Engineer: The target is a DUF3168 domain-containing protein, with this sequence: MVEAKIIAALGPLVNDRVYPDTATADTPLPFITFQRAGGAPLVYVDGTLPDKANARMQINVWGKGRAEVSRVMAAVEEALCSAPAFGLPLGGPIDRSDELTGFKGAQQDFSIWYERS

The starting minibinder is: SSEESEEKVKELKKLRKFVTEILDILFDIMYALAEYFDEKGNKKAVRKVLRAFNPIGKFLYALLEEIQEEIESQ

A model of the two together, with the target as the first chain:
């Protein structure tokens, strides 16, 4: 599954702090969240599915400062665009901030092909 | 007629299978090329391979969606 590819590729960058959707409030920085941002897999009426599927995956990096976030996101892009994920970035990172915590973030989407299994 | 619809569905499923096979081959080629260049450390070539193949793959996937919609309309 595409989620496992992402966790395996990005875990080493953030001490395995890679989570689907959200992280708990006490999660140490930096951490990464991810979610599917587009495209449901095809489902045929007869119950068959193509072996190959594409996911648009949103990757979010959170950290204490902009320099840390930018460094981690650059490493994310390198990791996801290499073996085994071979994802394609769909634009550059978009800066985020959390005004309540003061934490800095970045968001970047990737097109990732995967085998359904 | 009902017989005409059944024959159309048969032909559309055959086409769907064929396009699916093309998508599988495309994926294999993309991965083989990307792995080759990644192993050599040629990050620029990896990115070019992914950029070239991604829209072709998305086109074939969209074509499968259209074929499936046509099957379901029968």
């Amino acid at each position: 599954m595409v989620e496992a590819k992402i966790i395996a590729a990005l875990g080493p960058l953030v001490n395995d702090r890679v989570y689907p959707d959200t992280a708990t409030a006490d999660t140490p920085l930096p951490f990464i969240t991810f979610q599917r941002a587009g495209g449901a897999p095809l489902v045929y009426v007869d119950g068959t599915l193509p072996d190959k599927a594409n996911a648009r995956m949103q990757i979010n990096v959170w950290g204490k400062g902009r320099a840390e976030v930018s460094r981690v996101m650059a490493a994310v892009e390198e990791a996801l665009c290499s073996a085994p994920a071979f994802g394609l970035p769909l634009g550059g990172p978009i800066d985020r901030s959390d005004e309540l915590t003061g934490f800095k973030g970045a968001q970047q989407d990737f097109s990732i092909w995967y085998e359904r299994s | 007629s009902s017989e005409e619809s059944e024959e159309k569905v048969k032909e559309l499923k055959k086409l769907r299978k064929f396009v699916t096979e093309i998508l599988d081959i495309l994926f294999d080629i993309m991965y083989a090329l990307a792995e080759y260049f990644d192993e050599k450390g040629n990050k620029k070539a990896v990115r070019k391979v992914l950029r070239a193949f991604n829209p072709i793959g998305k086109f074939l996937y969209a074509l499968l969606e259209e074929i499936q919609e046509e099957i379901e309309s029968q």

Analyst: All structures and effects here are model-based predictions, untested by experiment.

Engineer: Binder E65, in helix 2, rests against target L42. Is E to Q at position 65 bad news for binding?

Analyst: No, the predicted news is neutral, so the starting design remains the current lead. Q65 also rests against L42, suggesting that this contact doesn't need the charge.

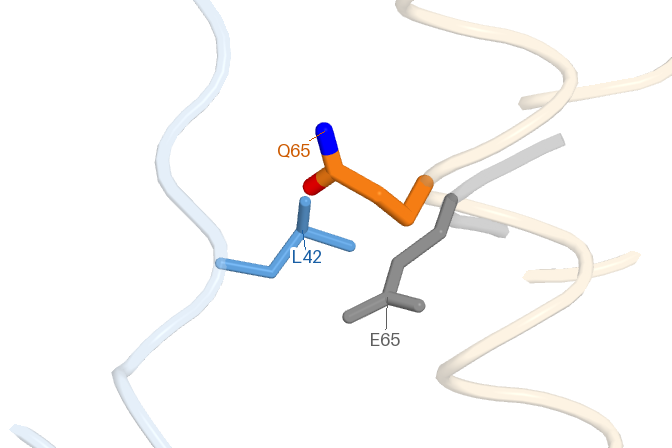
E to Q at position 65, with the old side chain in gray, the new one in orange and target L42 in blue. Dashes in these pictures mark polar contacts in a single prediction; the text counts only contacts that most of the models share.

Engineer: Binder E35, in helix 1, lies against target F86. Where does E to D at position 35 stand relative to the current lead?

Analyst: Behind it in predicted binding, so it is dropped. D35 still touches F86. The shorter side chain may cover the ring less well, but the contacts don't settle the reason.

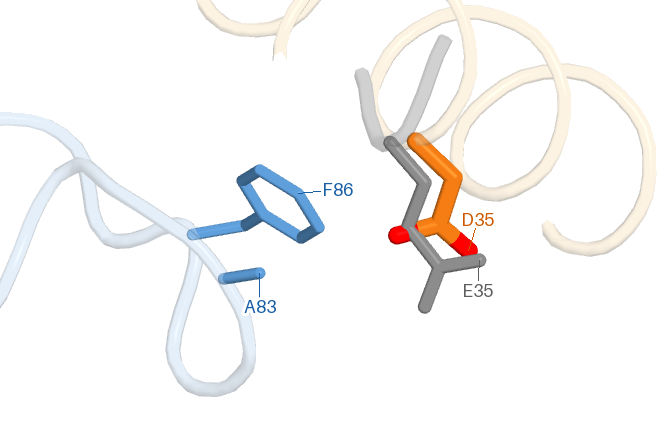
E to D at position 35, with target A83 and F86.

Engineer: Binder R51, in helix 2, leans on target L88. What is the expected affinity change for R to Q at position 51?

Analyst: None to speak of, and R51 stays. Q51 keeps the L88 contact, probably because either side chain offers a hydrocarbon stem for leucine to sit against.

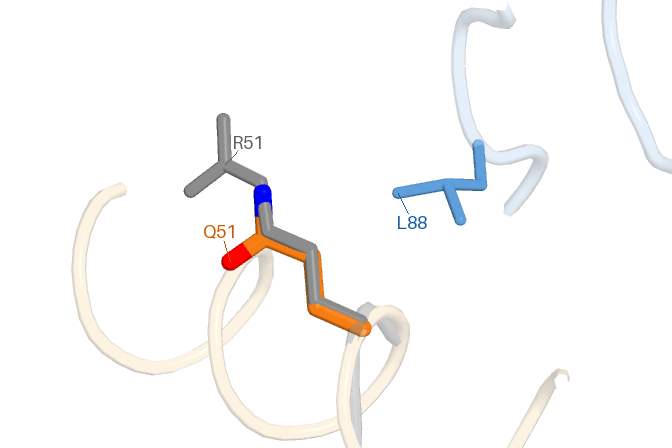
R to Q at position 51, with target L88.

Engineer: Binder L23, in helix 1, touches target W113. Would I regret ordering L to P at position 23?

Analyst: No, predicted binding improves greatly, and this mutant becomes the current lead. P23 sits against target P50 instead. Binder R16 gains a hydrogen bond to the target's D46 backbone, while binder T20 and D24 reach target L49 and P50 respectively, though helix 2 loses some contacts. Proline usually disturbs a helix, but here it may let helix 1 settle closer to that target loop.

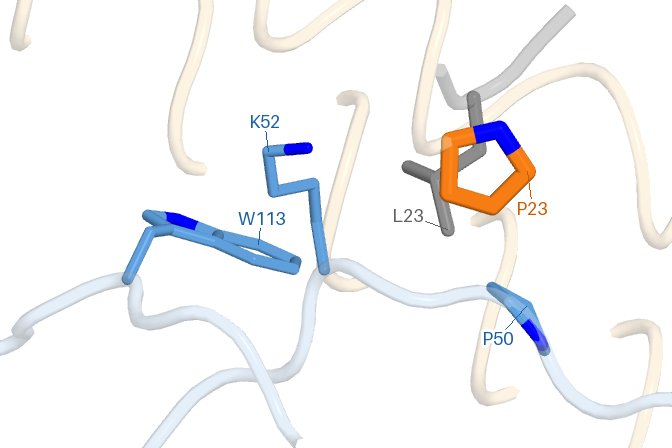
L to P at position 23, with target P50, K52 and W113.

Engineer: Besides that backbone bond, binder R16 in helix 1 forms a salt bridge with target D46 and lies against Y44. Is R to S at position 16 bad news?

Analyst: Yes, predicted binding suffers badly. S16 has no lasting target contact, and binder K13 also loses its salt bridge to D46. Serine presumably lacks both the reach and the charge to hold this loop.

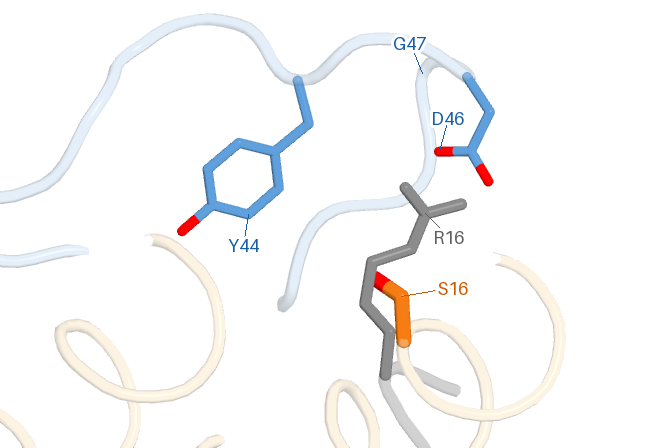
R to S at position 16, with target Y44, D46 and G47.

Engineer: Consider P to W at position 23, D to K at position 24 and R to Y at position 47 together. Binder P23 touches target P50, D24 hydrogen-bonds to the target backbone at D51 and K52, and R47 pairs with target E77 and touches P89. Where does this mutant stand?

Analyst: Far behind the current lead in predicted binding. W23 spreads across target P50 to K52 and W113, but K24 only grazes D51, and Y47 lies on target L88 and P89 without the salt bridge. The lost polar bonds may outweigh the added packing, though no single mutation can be blamed.

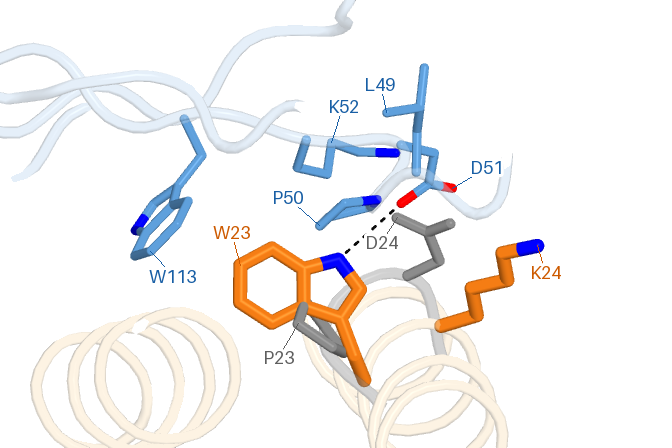
P to W at position 23 and D to K at position 24, with target P50, D51, K52 and W113.

Engineer: Binder T20, in helix 1, hydrogen-bonds to target Y44 and nestles against L49 and P50. What affinity change is expected for T to I at position 20?

Analyst: A large predicted decrease. I20 touches all those residues plus target T48, but cannot make the hydrogen bond. Binder K13 and R16 also lose bonds to target D46, so the bigger side chain may displace the loop.

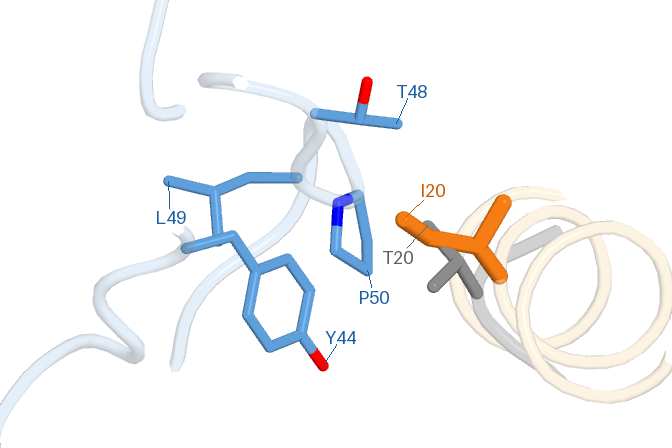
T to I at position 20, with target Y44, T48, L49 and P50.

Engineer: Binder N54, in helix 2, touches target L88 and hydrogen-bonds to S111 and W113. Is N to D at position 54 something I'd regret ordering?

Analyst: No, it improves predicted binding and joins the current lead. D54 keeps the same partners, while binder Y31 gains contact with target K52 and the W113 backbone, and binder L50 reaches L88. A carboxylate may accept those hydrogen bonds more strongly than the similarly shaped amide.

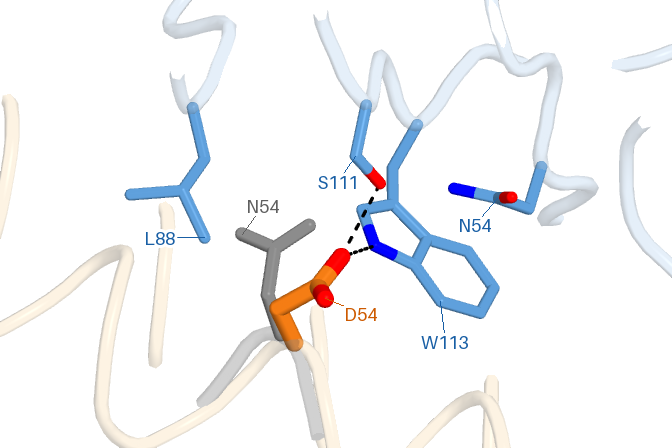
N to D at binder position 54, with target N54, L88, S111 and W113.

Engineer: In that lead, binder T20 still touches target L49 and P50. Is T to F at position 20 bad news?

Analyst: Yes, modelled binding falls sharply. F20 keeps those contacts and adds target V45, but binder P23 and D24 come off P50, and K13 loses target D46. As with isoleucine, extra bulk seems to cost the neighbours their grip.

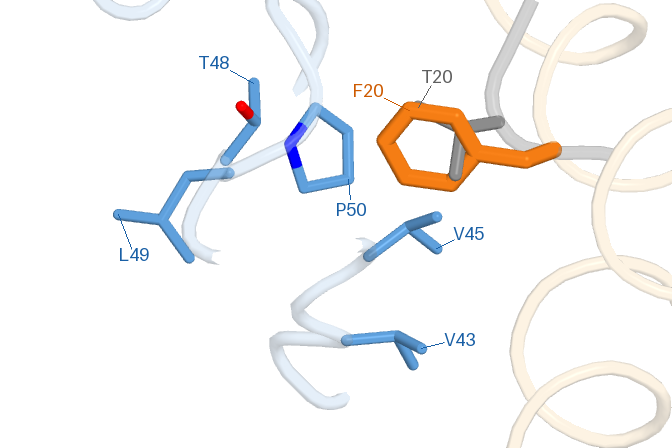
T to F at position 20, with target V45, L49 and P50.

Engineer: Binder R16 still has its salt bridge to target D46. Where does R to Q at position 16 stand?

Analyst: Behind the current lead, by the prediction. Q16 touches target V45, but the salt bridges from binder positions 13 and 16 disappear. Together with the serine mutant, this suggests that positive charge matters here.

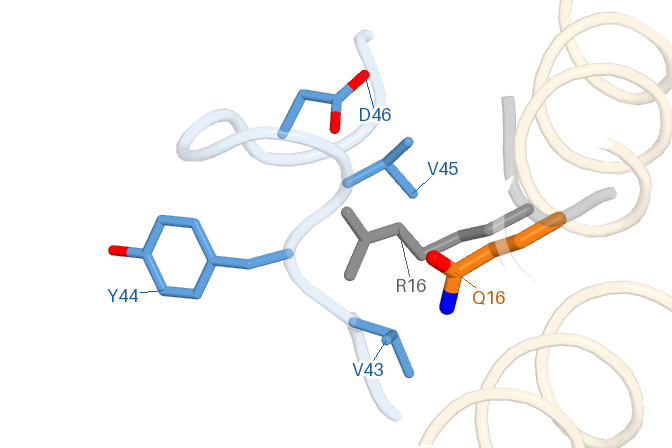
R to Q at position 16, with target Y44, V45 and D46.

Engineer: Binder F27, in helix 1, sits against target K52 and W113. What is the expected affinity change for F to L at position 27?

Analyst: Essentially none, so F27 stays. L27 meets the same residues, which suggests that an aromatic ring is dispensable here.

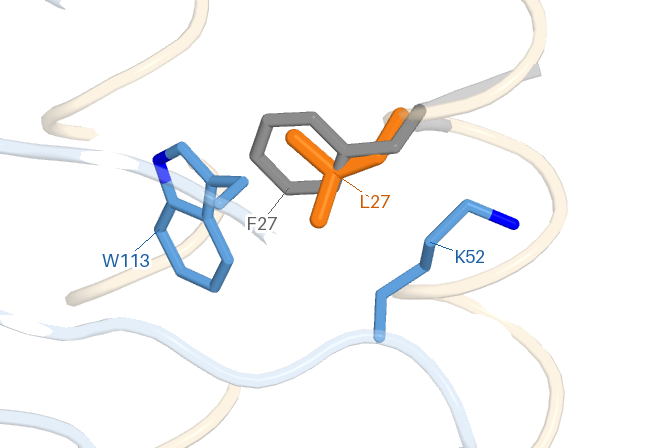
F to L at position 27, with target K52 and W113.

Engineer: Take P to K at position 23, F to N at position 27 and Y to Q at position 61. Binder P23 touches target P50, and F27 touches K52 and W113. Binder Y61, in helix 2, lies against target P50 and W113, hydrogen-bonding to R116 and the K52 backbone. Would I regret ordering this mutant?

Analyst: Probably; predicted binding gets much worse. K23 bonds to the K52 backbone but leaves P50, N27 keeps only K52, and Q61 merely brushes the target. Losing both rings plausibly strips packing from around W113, but the separate effects are unknown.

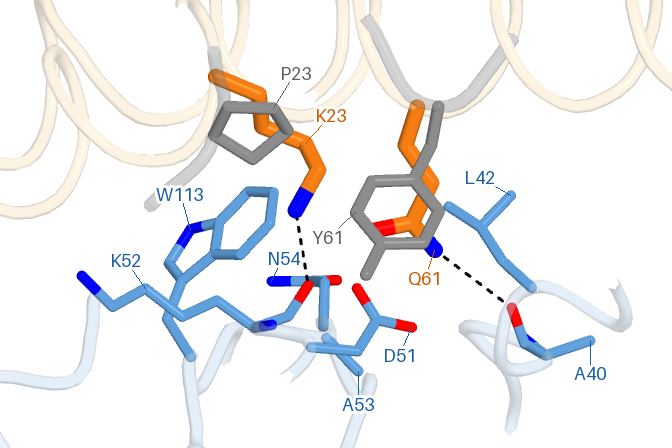
Y to Q at position 61 and P to K at position 23, with target L42, K52, A53 and W113.

Engineer: What about E to S at position 21, D to N at position 54 and K to L at position 58? Binder E21 has no stable target partner, D54 holds target L88, S111 and W113, and K58 lies against W113. Bad news?

Analyst: Yes, predicted binding suffers. S21 stays unengaged, N54 keeps its partners and adds backbone hydrogen bonds, and L58 shifts to the target's own N54. Undoing the earlier gain at position 54 may contribute despite the extra bonds, but the other mutations could too.

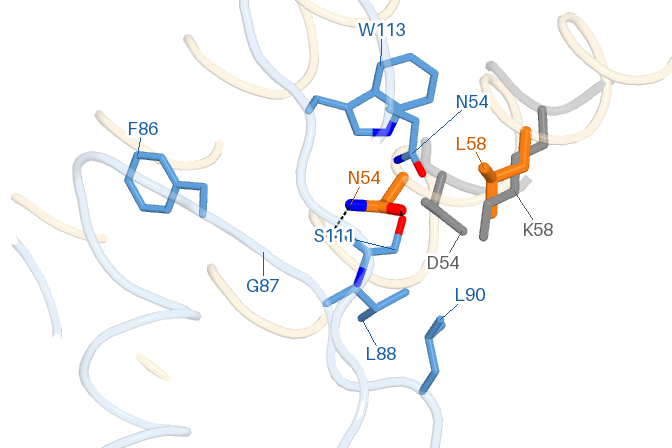
D to N at position 54 and K to L at position 58, with target N54, L88, S111 and W113.

Engineer: Now take P to S at position 23, D to E at position 38 and F to I at position 53. Binder P23 touches target P50, D38 in helix 1 touches target F86 and bonds to the A83 backbone, and F53 in helix 2 has no lasting target contact. Where does this mutant stand?

Analyst: Ahead in predicted binding, so it becomes the current lead. E38 keeps the old contacts and adds target S82, while S23 only skims P50 and I53 skims target W113. Glutamate's reach may help, as might a helix freed of proline, but none of these mutations is examined alone.

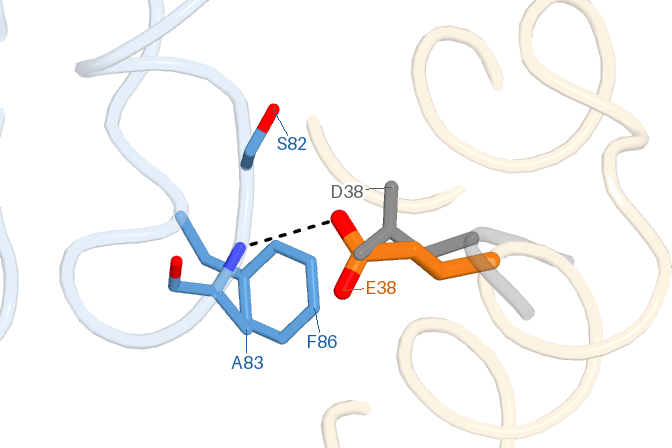
D to E at position 38, with target S82, A83 and F86.

Engineer: Binder F27 still meets target K52 and W113. What affinity change is expected for F to H at position 27?

Analyst: None to speak of, and the current lead stands. H27 keeps both partners, as leucine does, so filling the space seems to matter more than the exact chemistry.

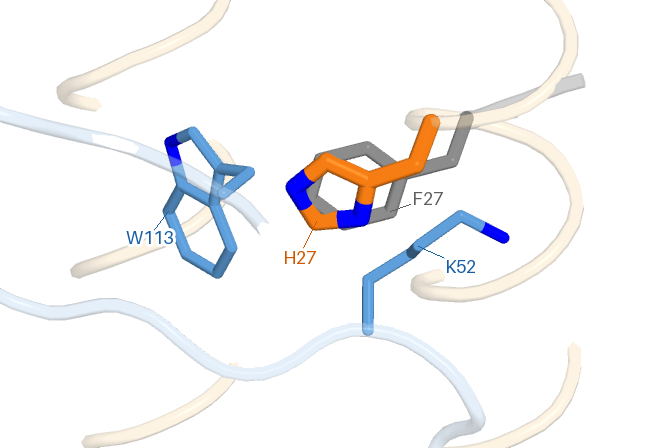
F to H at position 27, with target K52 and W113.

Engineer: Binder K58, in helix 2, rests on target W113. Would I regret ordering K to H at position 58?

Analyst: Not really; predicted binding is about unchanged, and K58 stays. H58 also rests on W113, suggesting that this contact doesn't depend on a full positive charge.

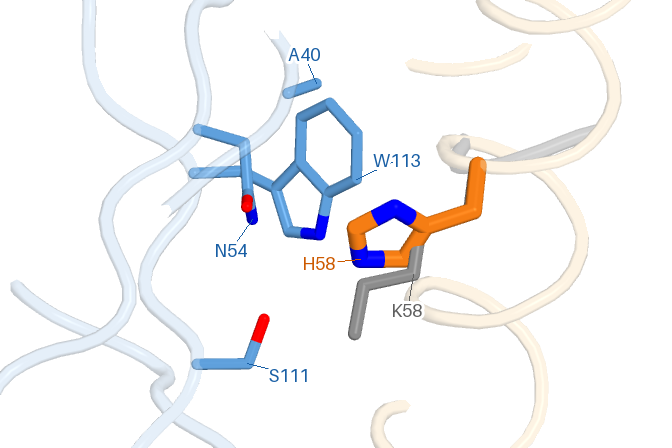
K to H at position 58, with target A40, N54, S111 and W113.

Engineer: Binder D54 still touches target L88 and hydrogen-bonds to S111 and W113. Is D to G at position 54 bad news?

Analyst: Yes, computed binding drops steeply. G54 hardly reaches W113, the hydrogen bonds vanish, and binder K58 leaves W113 too. Losing that polar anchor is the likely cause, and glycine may also loosen the helix.

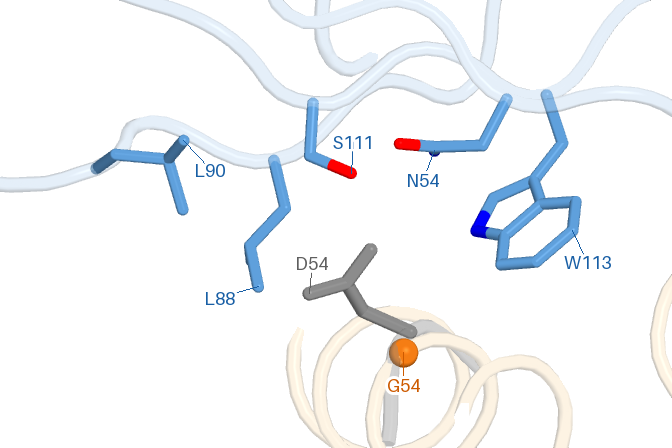
D to G at position 54, with target L88, S111 and W113.

Engineer: Binder L64, in helix 2, now sits against target P50. Where does L to P at position 64 stand?

Analyst: Far behind the current lead in predicted binding. P64 has no persistent target contact, and binder K13 and R16 lose bonds to target D46. Proline probably both removes useful packing and distorts the helix, so its benefit at position 23 looks specific to that site.

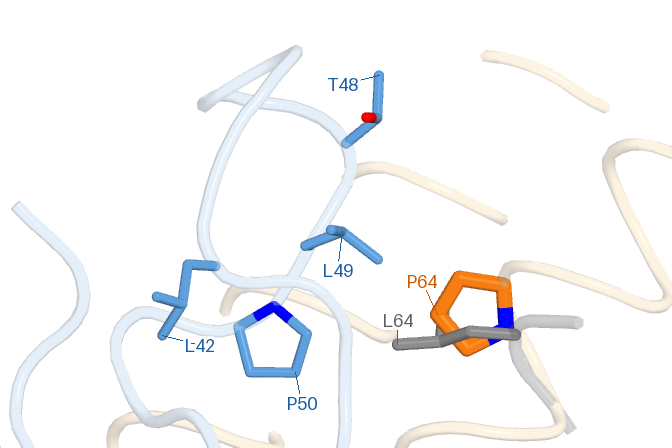
L to P at position 64, with target L42, T48, L49 and P50.

Engineer: Which design comes out best overall?

Analyst: The one carrying L to S at position 23, by way of proline, D to E at position 38, F to I at position 53 and N to D at position 54. It is predicted to bind far better than the start, with a confidently modelled interface. Its sequence is: SSEESEEKVKELKKLRKFVTEISDILFDIMYALAEYFEEKGNKKAVRKVLRAIDPIGKFLYALLEEIQEEIESQ

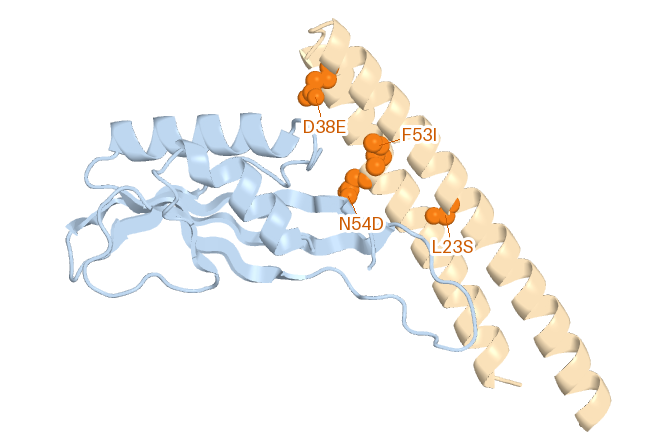
The whole final complex, with the target in pale blue, the binder in pale orange and side chains that differ from the start as orange spheres.

Engineer: So what does this target want from a binder?

Analyst: Along the target loop from Y44 to D51, the predictions favor a long, positive side chain at binder position 16, joining K13 against target D46, and a compact threonine at position 20. Position 23 does better with proline than leucine, and serine works in the combination tried.

Around target S111 and W113, they favor a hydrogen-bond acceptor at binder position 54, with aspartate ahead of asparagine. The packing nearby is more tolerant: position 27 takes F, L or H, and position 58 takes K or H. Binder Y61 and L64 cover target P50, binder Y31, E35, E38 and L50 help surround target F86, and binder R47 pairs with target E77, although the evidence for positions 38, 47 and 61 comes only from combined mutants and modelled contacts.

The predictions argue against losing the charge at position 16, adding hydrophobic bulk at 20, shortening E35, and placing glycine at 54 or proline at 64. They also warn against a side chain that touches more of the target while its neighbours lose their bonds to the loop.